# Mutating a minibinder against a DUF305 domain-containing protein

The target is a DUF305 domain-containing protein.

Target sequence: MSAKTILITTALSILLAGPLAAQEMKGHDHSAMQTGGSPSTKGFEDANAKMHKDMAIDYSGDPDVDFVRSMIPHHQGAIDMARVELEHGKDPELRKLAEAVIKAQEAEIAEMQAWLKARGK

Starting binder sequence: SNDGEERLRQDRRFVRMFMKALDPFFEAVDKGDVRAARRAIRALRRVIDRAEDEDADEDLIDSHKDMFEFDLGQLRQLEAAA

Co-folded model of the target and the binder:
Amino acid sequence: MSAKTILITTALSILLAGPLAAQEMKGHDHSAMQTGGSPSTKGFEDANAKMHKDMAIDYSGDPDVDFVRSMIPHHQGAIDMARVELEHGKDPELRKLAEAVIKAQEAEIAEMQAWLKARGK
Amino acid sequence: SNDGEERLRQDRRFVRMFMKALDPFFEAVDKGDVRAARRAIRALRRVIDRAEDEDADEDLIDSHKDMFEFDLGQLRQLEAAA
């Protein structure tokens, strides 16, 4: 069972007297220009964009081939995001997680690439 | 077939050696230990050089060179902060 990550925003329930000014989380934090599109944000955006581009494959109909061809760019996206965490992150537990992601998924990519080459794919 | 099997064994050995060399590099960076990080970077480079000398799979070499360049960037950041 996959755990869904619930992004819980700490709700601020301070309401102004008189007309209620509702604040929505949509887009406001994304438009907080004090960070100016920080280097970490660019890193995550670049990793996500590359992953989506590379995962747009034409399926062959062979589930083993399609699995491998799909999973290589998926793993690379996870590695790219882990690199952003190592480059900009501060939490020592998340740094250890990112290191583990890089090692495990690079090894899996290498095995998947070898599988394709052995079959001429 | 002998060449194909030997190449697969060499490629897997390369990957294992690189991943093993990453452990001391990650540990050195986490501790802020510049000298240990430099030693680990040199070890990572030697693994790649050996794989190139042995004509390992070009895609494997390219991907591990990309990993190496990222690791080298981490060392440069550590050096600048020291």

The structures and binding effects described here may be plausible, but all are computed rather than measured.

Trial 1. D57N, in a loop of the binder, is expected to reduce affinity relative to the starting design. Asp57 rests against the target's Lys117 and forms a salt bridge with it. Asparagine has nearly the same shape but no charge, so the lost attraction is the likely cause, although the variant cannot be placed reliably on the target.

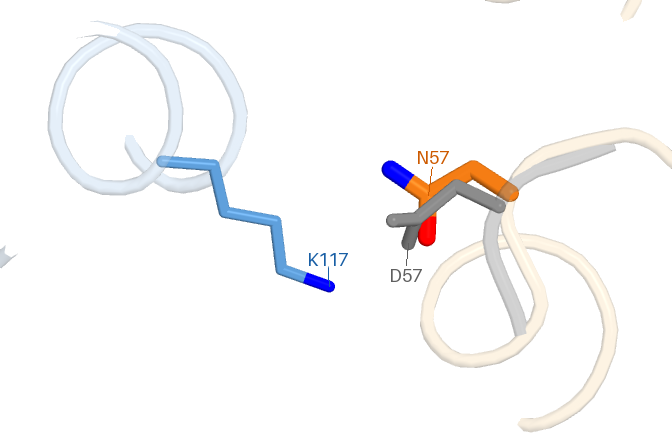
D57N beside target Lys117, overlaid on the earlier pose, with the old side chain gray, the new one orange and the target residue blue. These views use one predicted model apiece and draw its polar contacts as dashes; the text goes by what most predictions agree on, which may be fewer bonds.

Trial 2. F26M/F70L comes out behind in the prediction. Phe26, on the binder's helix 1, lies against target Leu86, Glu99 and Lys103, while Phe70, on helix 3, covers target Arg83, Leu86 and Glu87. Both replacements are hydrophobic, which suggests that the broad, rigid rings matter. The new contacts are uncertain, however, and neither mutation can be blamed individually.

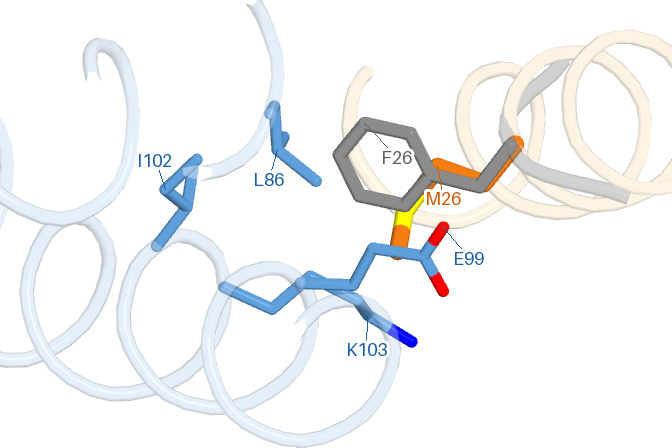
F26M overlaid on the earlier pose, with target Leu86, Glu99, Ile102 and Lys103.

Trial 3. D30W/F70D is expected to give a weaker binder. Asp30, on helix 1, forms salt bridges with target Arg95 and Lys96, despite the like charge of target Glu99 nearby. Tryptophan cannot make those bridges, and aspartate at position 70 gives up the ring that covers target Leu86. Either loss could explain why no dependable binding arrangement emerges.

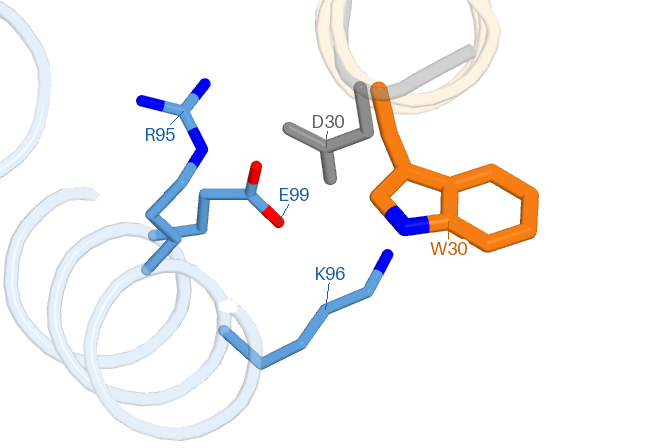
D30W superimposed on the earlier pose, near target Arg95, Lys96 and Glu99.

Trial 4. F26P is expected to lower affinity. It removes the binder's ring from target Leu86, Glu99 and Lys103, and the modelled complex becomes uncertain. Proline also lacks the backbone amide hydrogen that a helix uses for hydrogen bonding, so a distorted helix 1 may add to the cost of the lost packing.

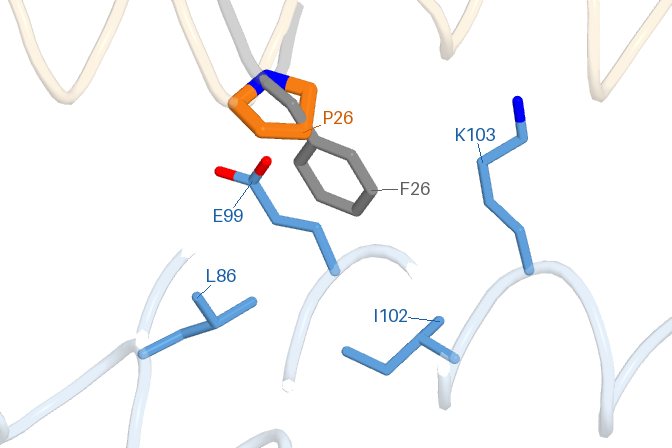
F26P set onto the earlier pose, among target Leu86, Glu99, Ile102 and Lys103.

Trial 5. D66P/Q77K, both on helix 3, falls behind in the prediction. The binder's Asp66 pairs with target Arg83, whereas its Gln77 only grazes target Glu87. Lysine could in principle attract that glutamate, but the variant's placement is too doubtful to tell. Proline removes a salt bridge and may bend the helix, though its effect is not tested separately.

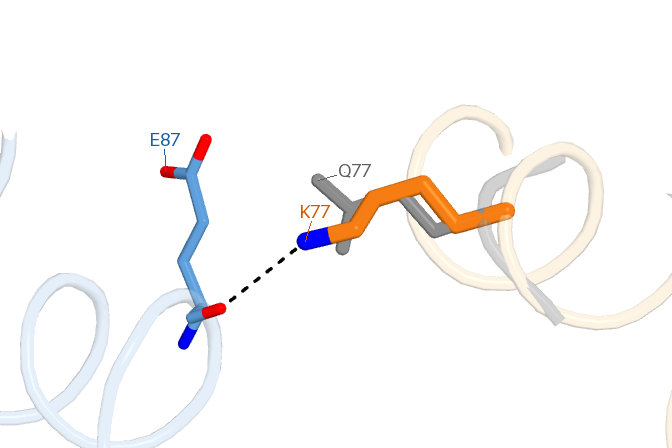
Q77K next to target Glu87.

Trial 6. D23S/D57Q is expected to make the binder weaker. Asp23, on helix 1, forms a salt bridge with target Lys103, as the loop's Asp57 does with target Lys117. Serine and glutamine are polar but neutral, and the variant has no well-defined position on the target. Leaving one or both lysines without these acidic partners is a plausible cause.

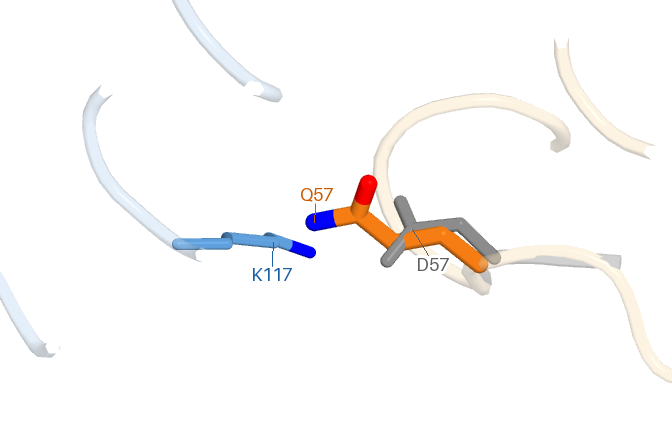
D57Q overlaid on the earlier pose, beside target Lys117.

Trial 7. L22E, on helix 1, is expected to reduce affinity. Leu22 makes only glancing contact with target Lys103, and the glutamate's contacts cannot be assigned, so the interface offers little explanation. The leucine may support the binder's own fold, a role that a charged side chain would fill poorly.

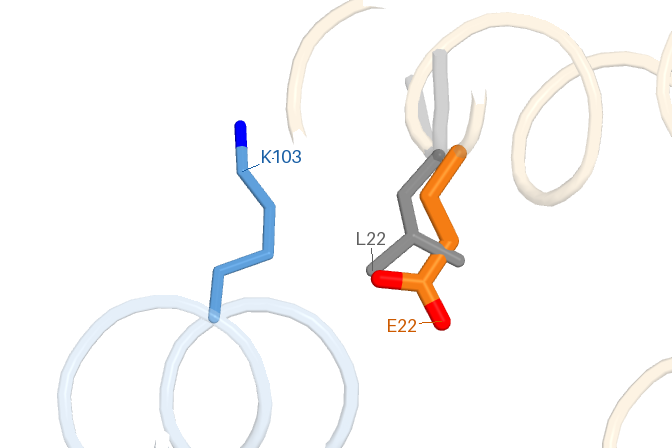
L22E superimposed on the earlier pose, near target Lys103.

Trial 8. L8A, on helix 1, comes out about level in the prediction. Leu8 just brushes target Ala114, and alanine makes no lasting contact, so the larger side chain seems to contribute little. The mutation is not kept, and the starting design remains the best design so far.

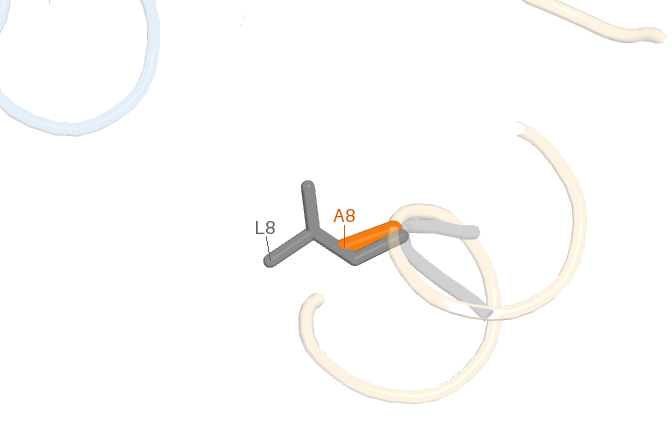
L8A with the old binder overlaid on the new pose and no target residue near enough to draw.

Trial 9. D23E is expected to yield a weaker binder. Glutamate keeps the charge with which Asp23 pairs with target Lys103, yet the complex can no longer be modelled with confidence. The extra methylene group may put the carboxylate in a less suitable place or add flexibility. Even a conservative substitution can carry a cost.

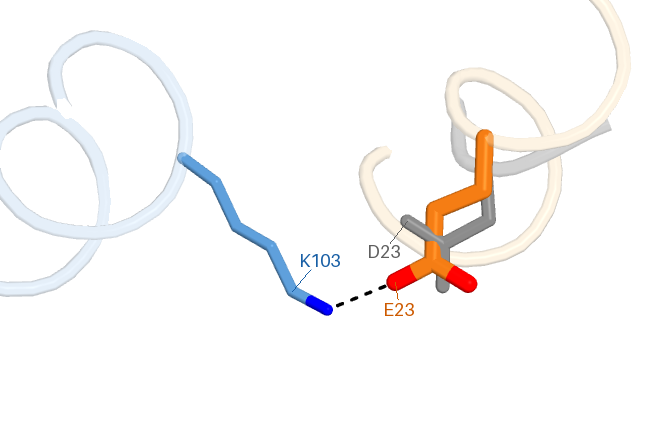
D23E beside target Lys103.

Trial 10. F70D on its own comes out behind in the prediction. The binder loses the ring that spans target Arg83, Leu86 and Glu87, and no reliable arrangement replaces the old one. Aspartate might seem a good partner for the arginine, but it offers little to the leucine and could repel the glutamate. This patch appears to favor broad nonpolar cover.

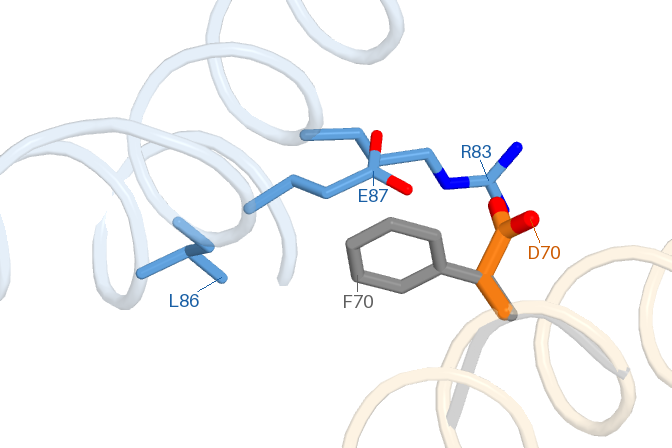
F70D set onto the earlier pose, with target Arg83, Leu86 and Glu87.

Trial 11. D57Y/F70L is expected to reduce affinity. Tyrosine removes the charge facing target Lys117, and leucine offers less surface than phenylalanine to target Arg83, Leu86 and Glu87. Both changes could contribute, but their shares cannot be separated and the new contacts are unresolved.

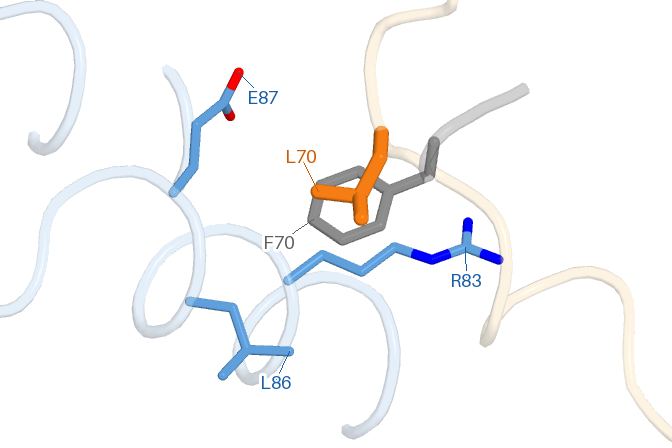
F70L overlaid on the earlier pose, facing target Arg83, Leu86 and Glu87.

Trial 12. D30E/F70R trails the starting design in the prediction. Glutamate retains the charge facing target Arg95 and Lys96 but changes its reach, while arginine replaces the binder's ring with a positive charge near target Arg83. Altered salt bridges, lost packing and repulsion are all possible, and there is no trustworthy model of the complex to distinguish them.

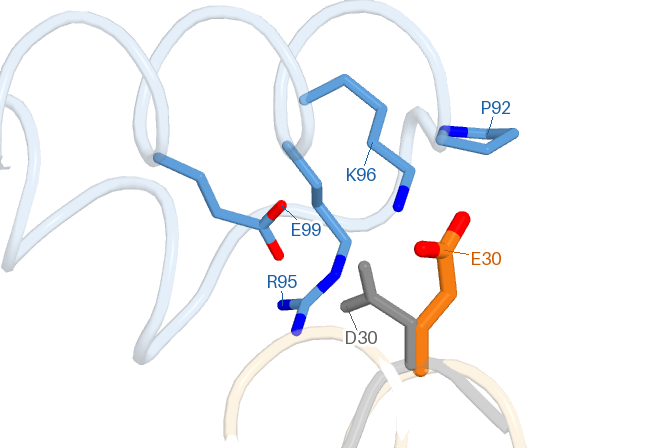
D30E superimposed on the earlier pose, with target Pro92, Arg95, Lys96 and Glu99.

Trial 13. M67Q, on helix 3, is expected to enhance affinity. Met67 lies against target Glu106, whereas glutamine forms a hydrogen bond to target Arg83. A polar amide of similar length probably suits the space between these charged residues better than methionine does. The binder's Asp59 loses its packing against target Lys117, evidently a tolerable cost. M67Q is carried forward in the best design so far.

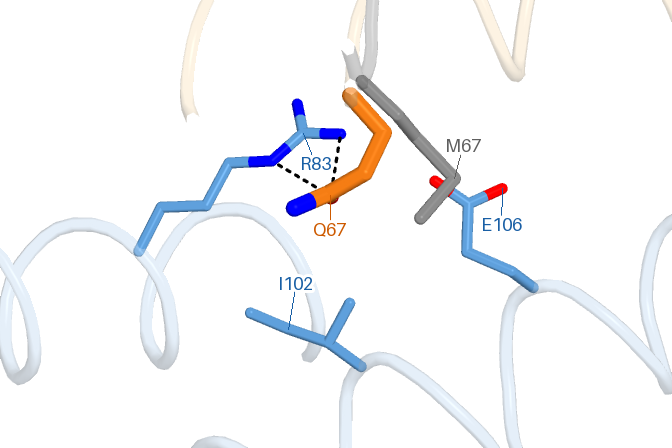
M67Q among target Arg83, Ile102 and Glu106.

Trial 14. Q74L, on helix 3, comes out ahead in the prediction. Gln74 only skims target Leu86, Glu87 and Arg95, but leucine settles against Leu86 and Glu87. One helical turn from the binder's Phe70, it likely extends the nonpolar cover over the same patch. The binder's Gln77 also gains packing against target Glu87 and a hydrogen bond to its backbone. Q74L is kept alongside M67Q.

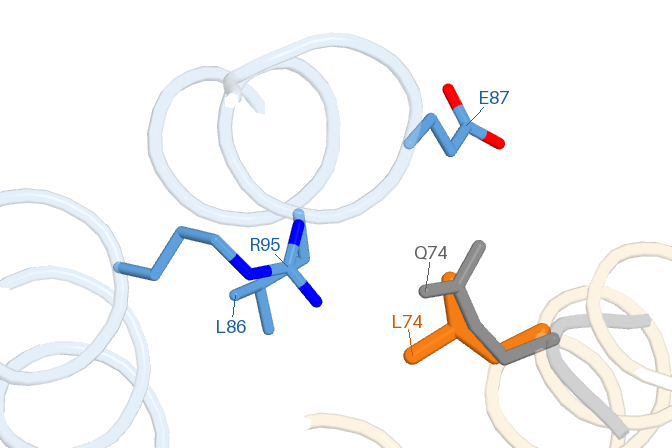
Q74L with target Leu86, Glu87 and Arg95.

Trial 15. D11V, on helix 1, is expected to give a stronger binder. Asp11 has no persistent partner on the target, while valine rests on target Ala110. An alanine's methyl group is a natural match for a compact hydrophobic side chain, which may explain the gain. The binder's neighboring Arg12 also adds packing to its salt bridge with target Glu111. D11V joins the best design so far.

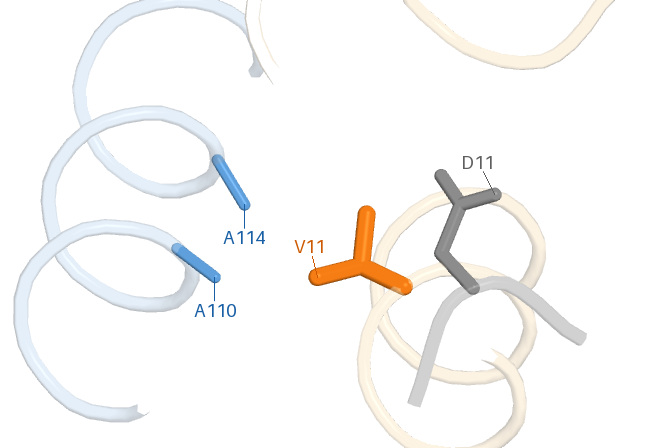
D11V near target Ala110 and Ala114.

Trial 16. D57Y, now made alone, is expected to reduce affinity sharply. The packing and salt bridge between Asp57 and target Lys117 disappear, and tyrosine finds no stable contact. Elsewhere the binder gains a salt bridge from Glu27 to target Lys96 and a hydrogen bond from Ser63 to target Glu106, but these do not compensate. Together with D57N, this points to a need for negative charge in the loop, and Asp57 stays.

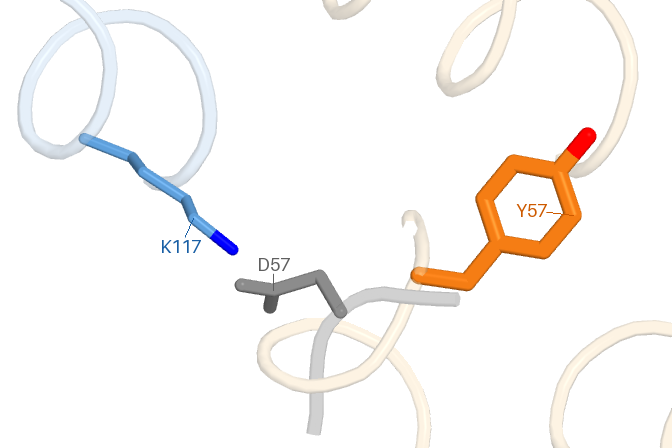
D57Y beside target Lys117.

Trial 17. Q77Y comes out behind the best design so far in the prediction. Gln77 donates a hydrogen bond to the backbone of target Glu87, whereas tyrosine makes no consistent contact. The stiffer, bulkier side chain probably cannot put its polar group where the amide sits. Gln77 is retained.

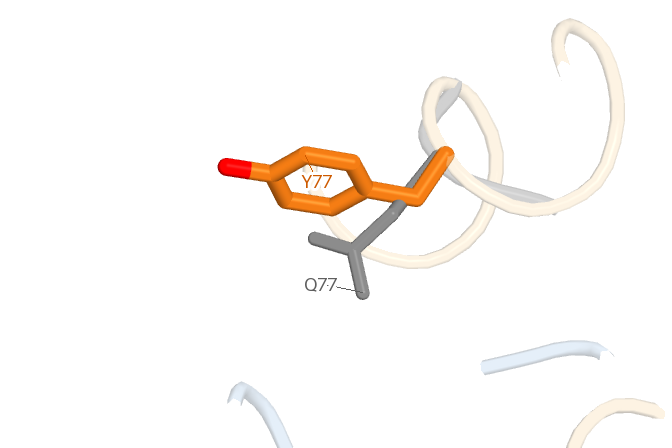
Q77Y with the old binder overlaid on the new pose and no target residue within drawing range.

Trial 18. M19E/S63L is expected to enhance affinity. On helix 1, Met19 lies against target Lys103 and Glu106, while its replacement only grazes target Lys103 and Ala107. On helix 3, Ser63 scarcely reaches target Glu106 and Gln113, while leucine fits against target Glu106, Ile109 and Ala110. The binder's Gln67 also gains packing against target Glu106. The added nonpolar contact may outweigh what is lost at position 19, but neither mutation is tested alone. Both are kept.

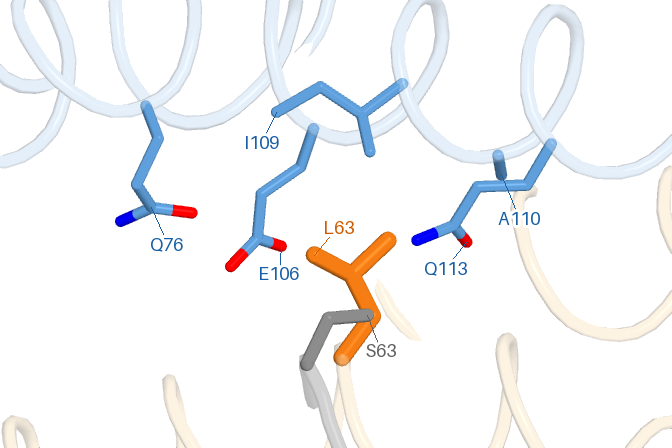
S63L surrounded by target Gln76, Glu106, Ile109, Ala110 and Gln113.

The best design overall carries D11V/M19E/S63L/M67Q/Q74L. It is expected to be a much stronger binder than the starting design, and its interface is modelled with confidence.

Final binder sequence: SNDGEERLRQVRRFVRMFEKALDPFFEAVDKGDVRAARRAIRALRRVIDRAEDEDADEDLIDLHKDQFEFDLGLLRQLEAAA

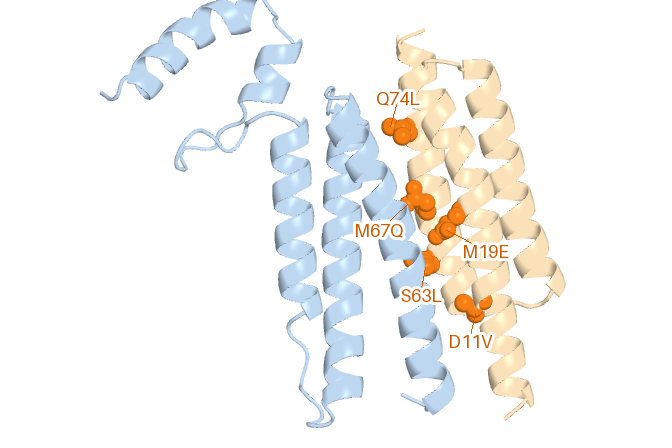
The whole final complex, with the target pale blue, the binder pale orange and the side chains that differ from the start as orange spheres.

Against this target, the predictions favor a binder that lays nonpolar side chains along the target's helices and meets its basic residues with acids. Phenylalanines at binder positions 26 and 70, joined by leucine at 74, gather around target Leu86. Valine at 11 and leucine at 63 cover the area around target Ala110, and the binder's Val15 rests on target Ala107.

The favored charge pairs link binder Asp23 to target Lys103, binder Asp30 to target Arg95 and Lys96, binder Asp66 to target Arg83, and binder Asp57 and Asp59 to target Lys117. Among these, single mutations directly support aspartate at 23 and 57. The binder's Arg12 supplies a positive partner for target Glu111. Glutamine suits binder positions 67 and 77, where it forms hydrogen bonds with target Arg83 and the backbone of target Glu87, respectively.

In the binder, the predictions argue against neutralizing Asp57, lengthening Asp23, replacing either interface phenylalanine, putting proline in the contacting helices, or introducing glutamate at 22 or tyrosine at 77. They favor preserving the salt bridges and rings while adding aliphatic side chains where a polar residue falls short of a nonpolar patch on the target.